Interviewer: The starting design is a 68-residue minibinder against a DUF922 domain-containing protein from Lutibacter.

Target: MSHGNIINKDSIIEWDENQKLTWSDFLDKPDENDSVGDALTSYKIEIVPSNVVVDENDRIQNFRNLTVKANFYKYHSWYIENTDDLLEHEQLHFDIAELFARKMRKEFIKMQNDNESKFDIYSNCYSRLWKECRIMQQQYDYETSHGREKAMNQKWFDKIRSEINKLNEYR

Starting binder: ESIEALLEELEEIDPEDDDARMEQAERIHRAALERLRRSGGESATRELSAAIFAAMSMYSRGYTSRRR

This is the structural model for those sequences.
């Protein structure tokens, strides 16, 4: 039972194939002076467990337990407009975070199977894939004009769904 | 160099500046490892676990928006 992190549970939604975001999950106050957009999705890709211990050779003692989670942050996400197509756009930003969480899990499992415990191997892997995630997030917005180009947005939905499904063993 | 001060500085770095955030996380990690080496391991290890996790997690924050 997950009783120990009720406050984190109430502020965070872990990505779930069977549970899509709804506008009631966007709990932050919109920034009235923000010219950036009509909604904001705040997410993290978080390494779990939060407590890692290294030895004097910078090797992680419990490296086999490392994984990542894509988390949506309710109290840092907001909207001004609440249309269905905008919600689908924000959901895909979160889906892209899960895609890269699965890419990270795949690399972490490979390194764990190779008995690799050095901290920098994991941190460098995380940093590279996080930057790739940021680039893909920007390309998604660029190619779809922030979700306004309907046909291209659908192509992105299909591409991301396909890529996530290819990595289903790393869910 | 205090790990606590380095963590406070991290909160002031632009969340969209990946390079600055990663550089600060590396400073925190190096400071934690140096403290571990000076203390003979055990005490610094317990104290540093949360700091290392915090540094790794700070890379993951992102957000996107749609213009009107």
């Amino acid at each position: 039972m997950s009783h120990g992190n009720i406050i984190n549970k109430d502020s965070i939604i872990e990505w779930d194939e069977n549970q899509k975001l709804t506008w009631s999950d966007f709990l932050d106050k919109p920034d009235e002076n923000d010219s950036v957009g009509d909604a904001l999705t705040s997410y993290k890709i978080e390494i779990v467990p939060s407590n890692v211990v290294v030895d004097e050779n910078d090797r992680i003692q419990n490296f086999r337990n490392l994984t990542v989670k894509a988390n949506f942050y309710k109290y840092h996400s907001w909207y001004i407009e609440n249309t269905d197509d905008l919600l689908e756009h924000e959901q895909l930003h979160f889906d892209i975070a899960e895609l890269f969480a699965r890419k990270m899990r795949k690399e972490f499992i490979k390194m764990q199977n190779d008995n690799e415990s050095k901290f920098d191997i994991y941190s460098n892997c995380y940093s590279r894939l996080w930057k790739e995630c940021r680039i893909m997030q920007q390309q998604y917005d660029y190619e779809t004009s922030h979700g306004r180009e309907k046909a291209m947005n659908q192509k992105w939905f299909d591409k991301i769904r396909s890529e996530i499904n290819k990595l289903n063993e790393y869910r | 160099e205090s790990i606590e001060a380095l963590l406070e500085e991290l909160e002031e770095i632009d969340p969209e500046d990946d390079d600055a955030r990663m550089e600060q996380a590396e400073r925190i990690h190096r400071a934690a490892l140096e403290r571990l080496r000076r203390s003979g391991g055990e005490s610094a290890t317990r104290e540093l676990s949360a700091a290392i996790f915090a540094a790794m997690s700070m890379y993951s924050r992102g957000y996107t928006s749609r213009r009107r």

How does it sit?

Designer: Its second and third helices lie against the target around F119 and W130, and a short strand runs past target L40 and H93. These structures and outcomes are all predictions, so real binding may differ.

Interviewer: The first mutation, R61->E, replaces a binder arginine that grazes target S42, Y43, H76 and W130. Does the variant hold on more tightly?

Designer: Seemingly not; its predicted grip stays similar, so the start remains the parent sequence, our running best. The glutamate also just brushes the target, which may explain why charge matters little.

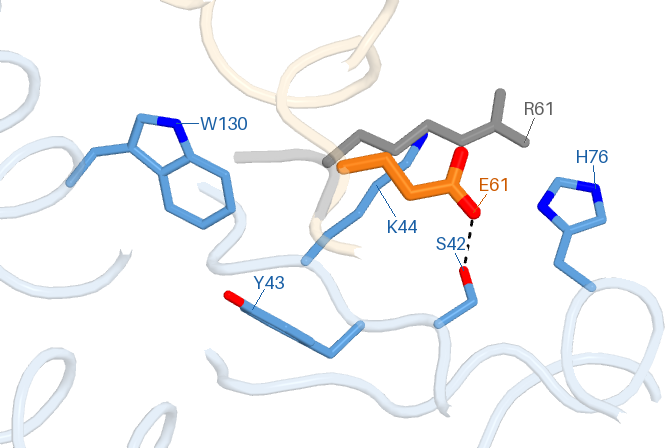
R61->E near target S42, Y43 and W130, with the old side chain gray, the new one orange and target residues blue. Throughout, dashed lines are the polar contacts of just the one model drawn; the text counts only contacts that most of the models share.

Interviewer: In D18->N/F53->L/Y59->H/R61->Q, D18 bonds to target W130 and R134, F53 rests on target I47, and the others make glancing contact. Keep or drop?

Designer: Drop it; predicted binding suffers. No reliable pose emerges, so contacts can't explain why.

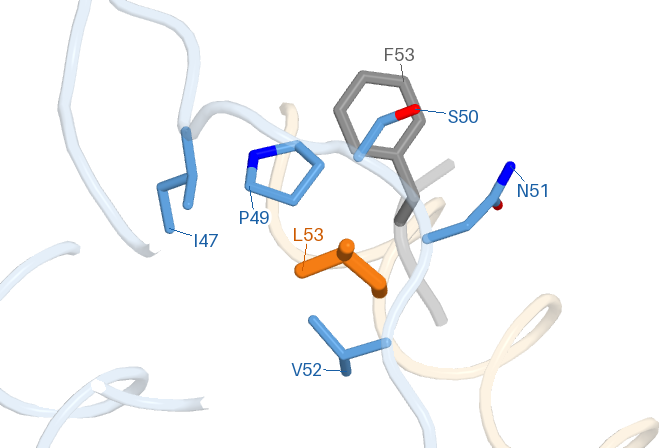
F53->L near target I47, P49 and V52.

Interviewer: Take L36->I/M56->F/T64->E/R67->P. On the target, L36 touches V54 and D55, M56 grazes Y126, T64 hydrogen-bonds to H93, and R67's backbone bonds to R148. How is binding favourability affected?

Designer: It goes up greatly in the prediction, giving a new parent sequence. I36 meets target E56, F56 nestles against target F119 and S123, and P67 adds target H146. E64 pairs backbones with target T41, hydrogen-bonds to target Y43 and forms a salt bridge with target R134. Aromatic packing and charge pairing plausibly help, but this round can't separate them.

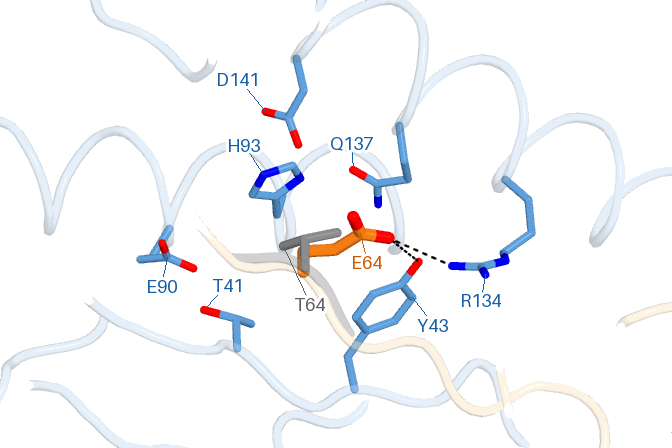
T64->E among target T41, Y43, H93 and R134.

Interviewer: E64->H changes that glutamate alone. Is the hold tighter?

Designer: Seemingly not; the modelled grip loosens sharply. Histidine touches target H93 and Q137 but loses the bonds to T41, Y43 and R134, suggesting that filling the space isn't enough.

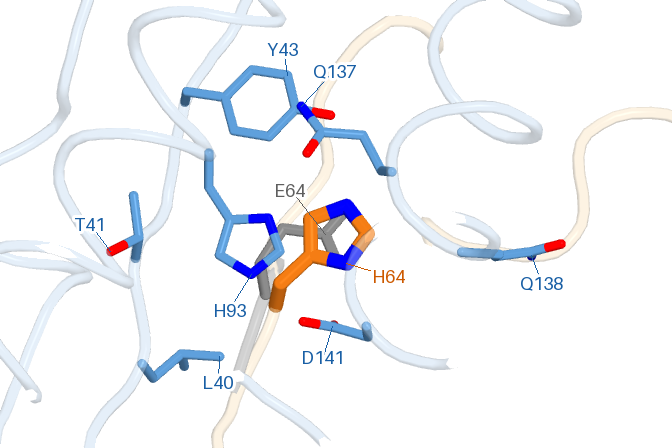
E64->H beside target Y43, H93 and Q137.

Interviewer: Consider L33->F/R46->H/S57->E/R68->K. These contact the target at E56 and D58, at N51, at E46 and at S35, respectively. Would you keep it?

Designer: No; expected binding suffers badly. F33 adds contact with target N57, but H46 loses its hydrogen bond and E57 sits near target E46. Repulsion between those acids may contribute.

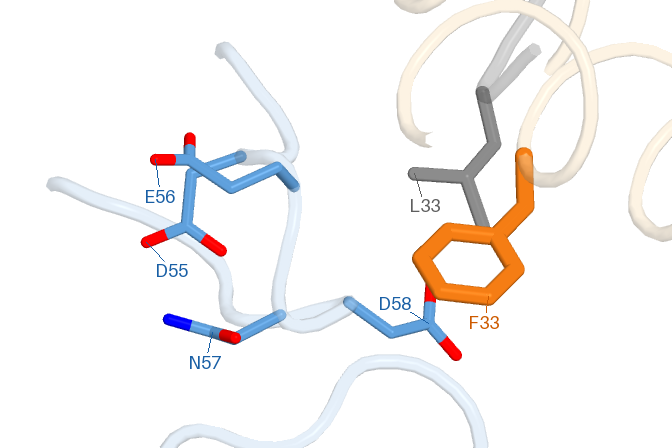
L33->F against target E56, N57 and D58.

Interviewer: S57->N alters only the serine resting on target E46. What happens to favourability?

Designer: It is predicted to rise, and this becomes the parent sequence. Asparagine keeps that contact and hydrogen-bonds to target Y126 and the backbone of target I47. Its longer, neutral amide seems to reach partners serine misses.

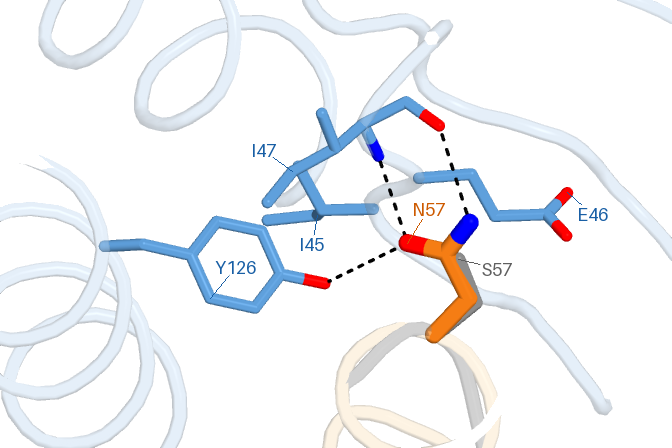
S57->N among target E46, I47 and Y126.

Interviewer: E16->Q/I52->E/N57->A/E64->M replaces that asparagine, both glutamates pairing with target R134, and an isoleucine against target V54 and F119. Does it grip harder?

Designer: Seemingly not; the computed grip is far looser and the pose moves. Both salt bridges go, A57 keeps only a backbone bond, and E52 finds no stable partner, as might be expected of a charge facing greasy residues.

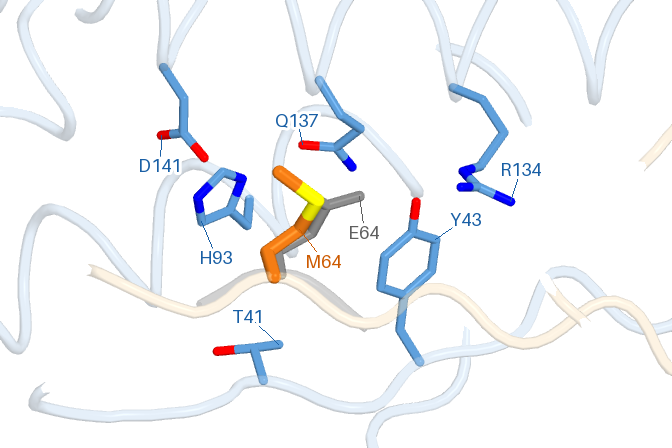
E64->M near target Y43, H93 and R134.

Interviewer: G62->T adds a side chain where the binder's backbone pairs with target Y43. Keep or drop?

Designer: Drop it; modelled binding weakens. Threonine touches Y43, but the pairing disappears, as does binder N57's bond to target Y126. There is probably too little room.

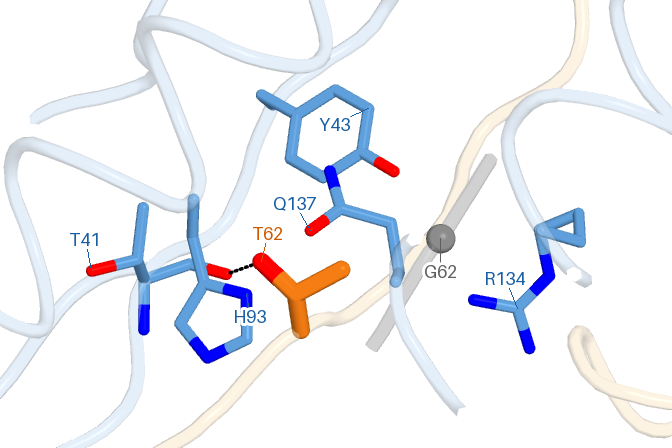
G62->T near target T41 and Y43, with the old binder overlaid on the new pose.

Interviewer: In P15->Q/E64->R/S65->A/R68->E, P15 grazes target R134 and E64 pairs with it, S65 contacts target L40 and H146, and R68 pairs with target D38. How does favourability respond?

Designer: It falls steeply in the prediction. The binder shifts, and none of the new residues makes firm contact. Reversing the charges that complemented the target is a likely contributor.

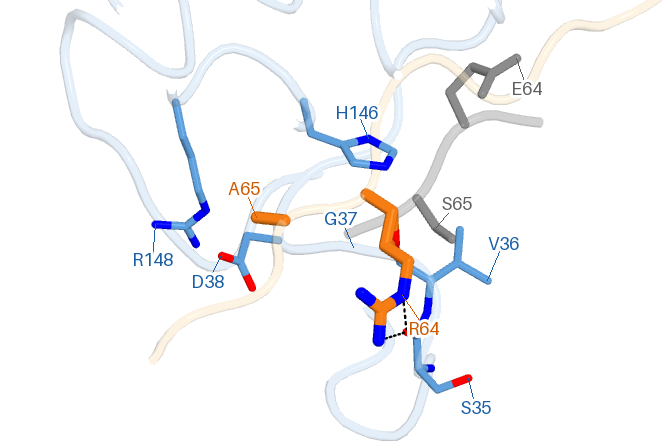
E64->R/S65->A near target V36, G37 and H146, with the old binder overlaid on the new pose.

Interviewer: What about Y59->I/R61->Y/R66->F/P67->Q? On the target, Y59 touches S127 and W130, R61 touches K44, R66 pairs backbones with D38 and A39, and P67 meets H146 and R148. Any tighter?

Designer: Seemingly not; the predicted grip is similar and the parent sequence stays. I59 retains target W130 and F66 touches target H146, but many contacts vanish. Removing like charges near target K44 and R148 might compensate.

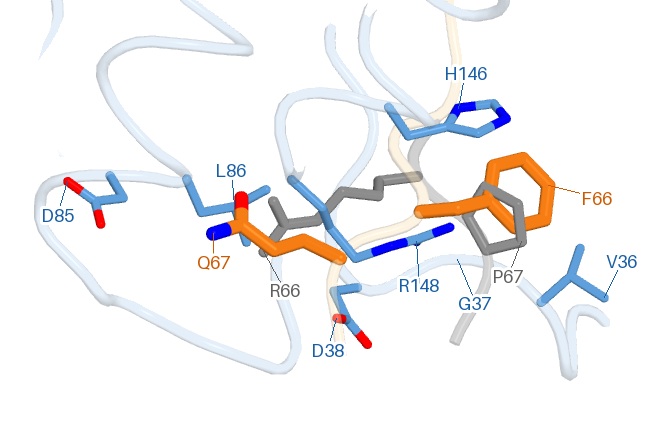
R66->F/P67->Q near target D38, H146 and R148.

Interviewer: S65->K replaces the serine touching target L40 and H146. Would you keep it?

Designer: Either way; expected binding doesn't shift, so serine stays. Lysine loses the H146 bond but lies along target V36, G37 and L40, apparently an even trade.

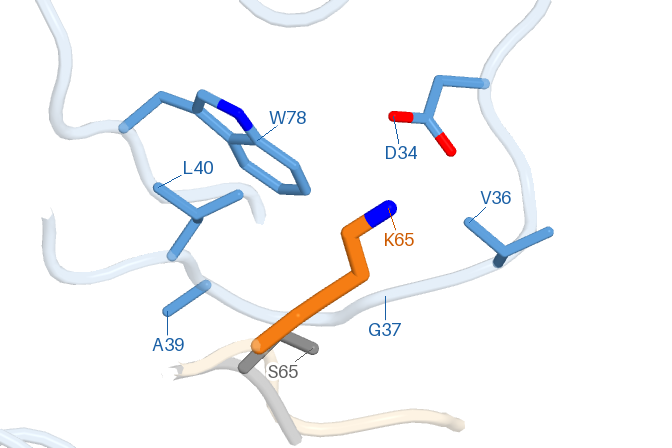
S65->K beside target V36, G37 and L40.

Interviewer: E64->R alone reverses a charge lying between target R134 and D141. What does favourability do?

Designer: It drops sharply in the model. Arginine keeps the backbone pairing and gains a salt bridge to D141, but loses target Y43 and R134. Those appear to be the more valuable partners.

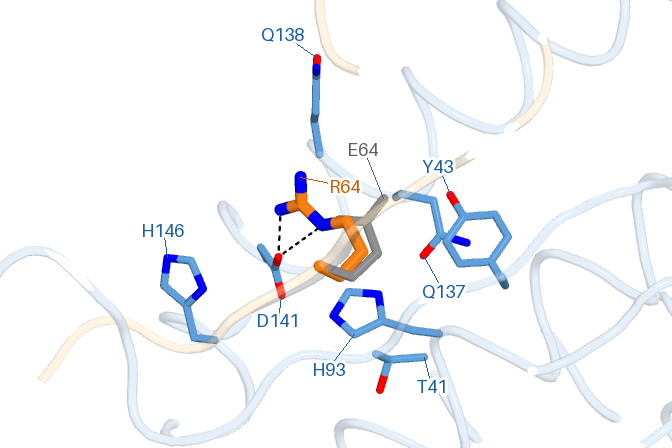
E64->R near target Y43, Q137 and D141.

Interviewer: Now L33->I/S60->I/G62->S/R68->L. On the target, L33 touches E56 and D58, S60 hydrogen-bonds to I45 and Y126, G62 pairs with Y43, and R68 with D38. Is the hold stronger?

Designer: Seemingly not; it is predicted to be much weaker. I33 touches target V54 and D58, while the other positions lose those polar bonds. Isoleucine at 60 has no hydroxyl to offer, and serine may crowd position 62.

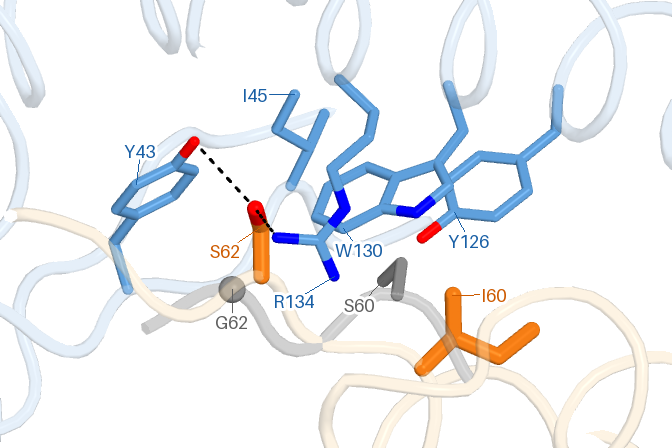
S60->I/G62->S near target Y43, I45 and Y126.

Interviewer: E64->S shortens the residue reaching target Y43 and R134. Keep or drop?

Designer: Drop it; predicted binding suffers, though less than with histidine or arginine. Serine preserves the backbone pairing with target T41 but reaches neither partner, again pointing to glutamate's carboxylate.

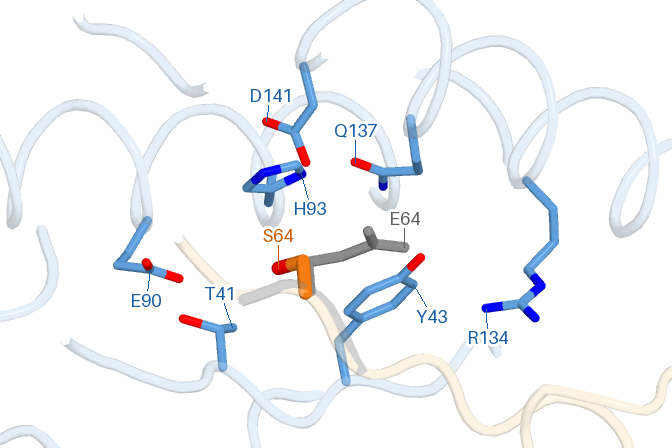
E64->S near target T41, Y43 and R134.

Interviewer: In E16->D/T45->S/N57->S/R68->K, E16 pairs with target R134, T45 skims target V53 and V54, N57 bonds to target I47 and Y126, and R68 pairs with target D38. How does favourability change?

Designer: It goes far down in the prediction. D16 keeps its salt bridge and S45 changes little, but S57 loses Y126 and K68 loses its salt bridge. Even conservative swaps can apparently add up.

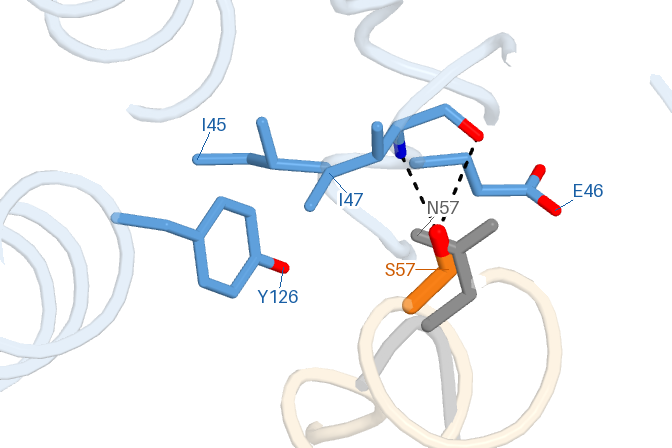
N57->S beside target E46, I47 and Y126.

Interviewer: M22->L replaces a methionine against target S127. Does it hold more tightly?

Designer: Seemingly yes; the modelled grip improves, making this the parent sequence. Leucine touches the same residue, and binder Y59 gains contact with target Y126. The less flexible side chain may steady the helices, though the contacts say little.

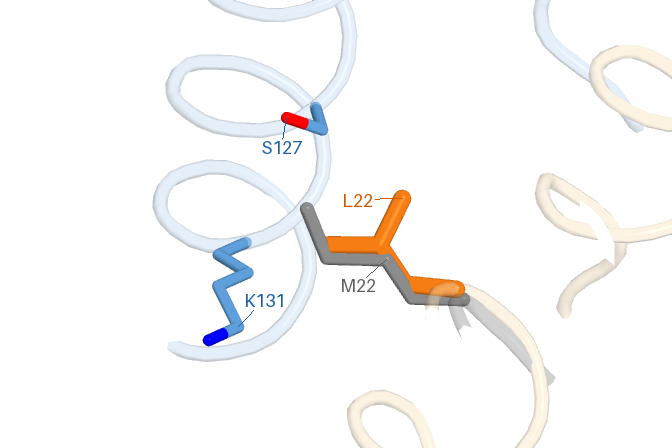
M22->L near target S127 and K131.

Interviewer: Take D19->F/I36->Y/Y63->N/R68->N. On the target, D19 pairs with K131, I36 touches E56, Y63 rests on L40 and S42, and R68 pairs with D38 and E81. Keep it?

Designer: Drop it; computed binding suffers greatly. F19 and Y36 still touch the target and N63 hydrogen-bonds to S42, but that probably can't repay the salt bridges lost at 19 and 68.

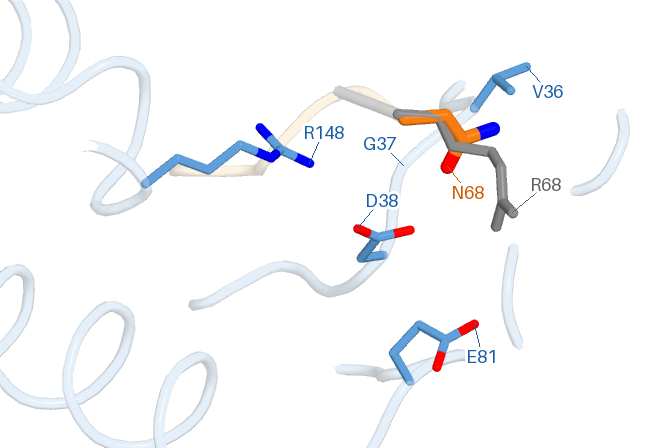
R68->N near target D38 and E81.

Interviewer: Y63->P changes just the strand tyrosine on target L40 and S42. How is favourability affected?

Designer: It is predicted to fall. Proline touches target Y43 and R134 instead, and binder E64 loses its backbone pairing with target T41. The ring likely distorts the strand.

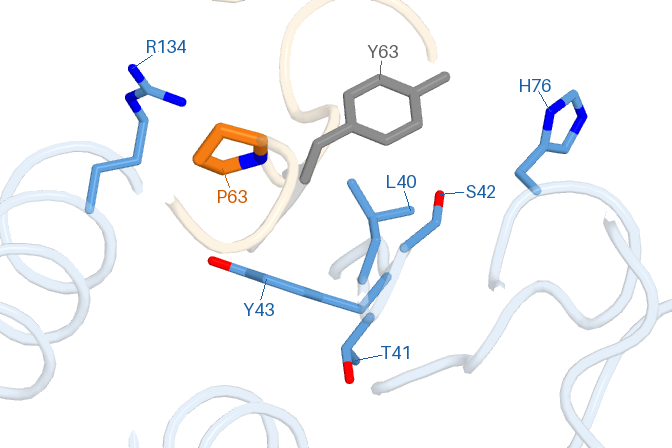
Y63->P near target L40, Y43 and R134.

Interviewer: D18->E lengthens an acid paired with target R134. Is the grip tighter?

Designer: Seemingly not; the predicted grip is similar, so aspartate stays. E18 keeps the salt bridge and bonds to target W130, but binder E16 and D19 lose their salt bridges, perhaps cancelling the gain.

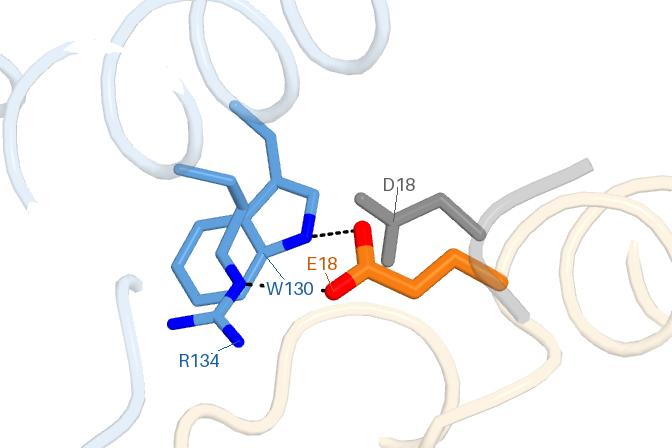
D18->E beside target W130 and R134.

Interviewer: Which design comes out best?

Designer: The one carrying M22->L/L36->I/M56->F/S57->N/T64->E/R67->P, predicted to bind far better than the start, with a confidently modelled interface.

Final binder: ESIEALLEELEEIDPEDDDARLEQAERIHRAALERIRRSGGESATRELSAAIFAAFNMYSRGYESRPR

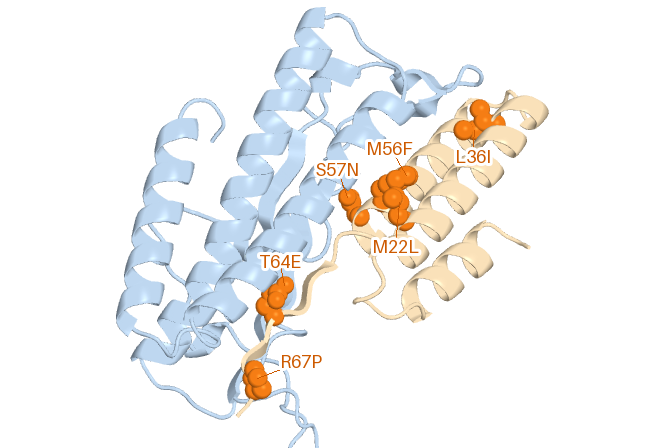
The final complex, with the target pale blue, the binder pale orange and changed side chains as orange spheres.

Interviewer: What does this target want from a binder?

Designer: The predictions favor a strand paired with the target's backbone, with glycine at binder position 62 and glutamate at 64 reaching target Y43 and R134. They also favor asparagine at 57, bonding to target I47 and Y126, and leucine at 22.

With less certainty, since these changed only in groups, they favor hydrophobic residues at 52, 53 and 56 around target F119, serine at 60, acids at 16 and 19 facing target R134 and K131, and arginine at 68 facing target D38 and E81. Positions 61 and 65 look tolerant. They argue against bulk at 62, proline at 63 and giving up the glutamate at 64, even for a new salt bridge.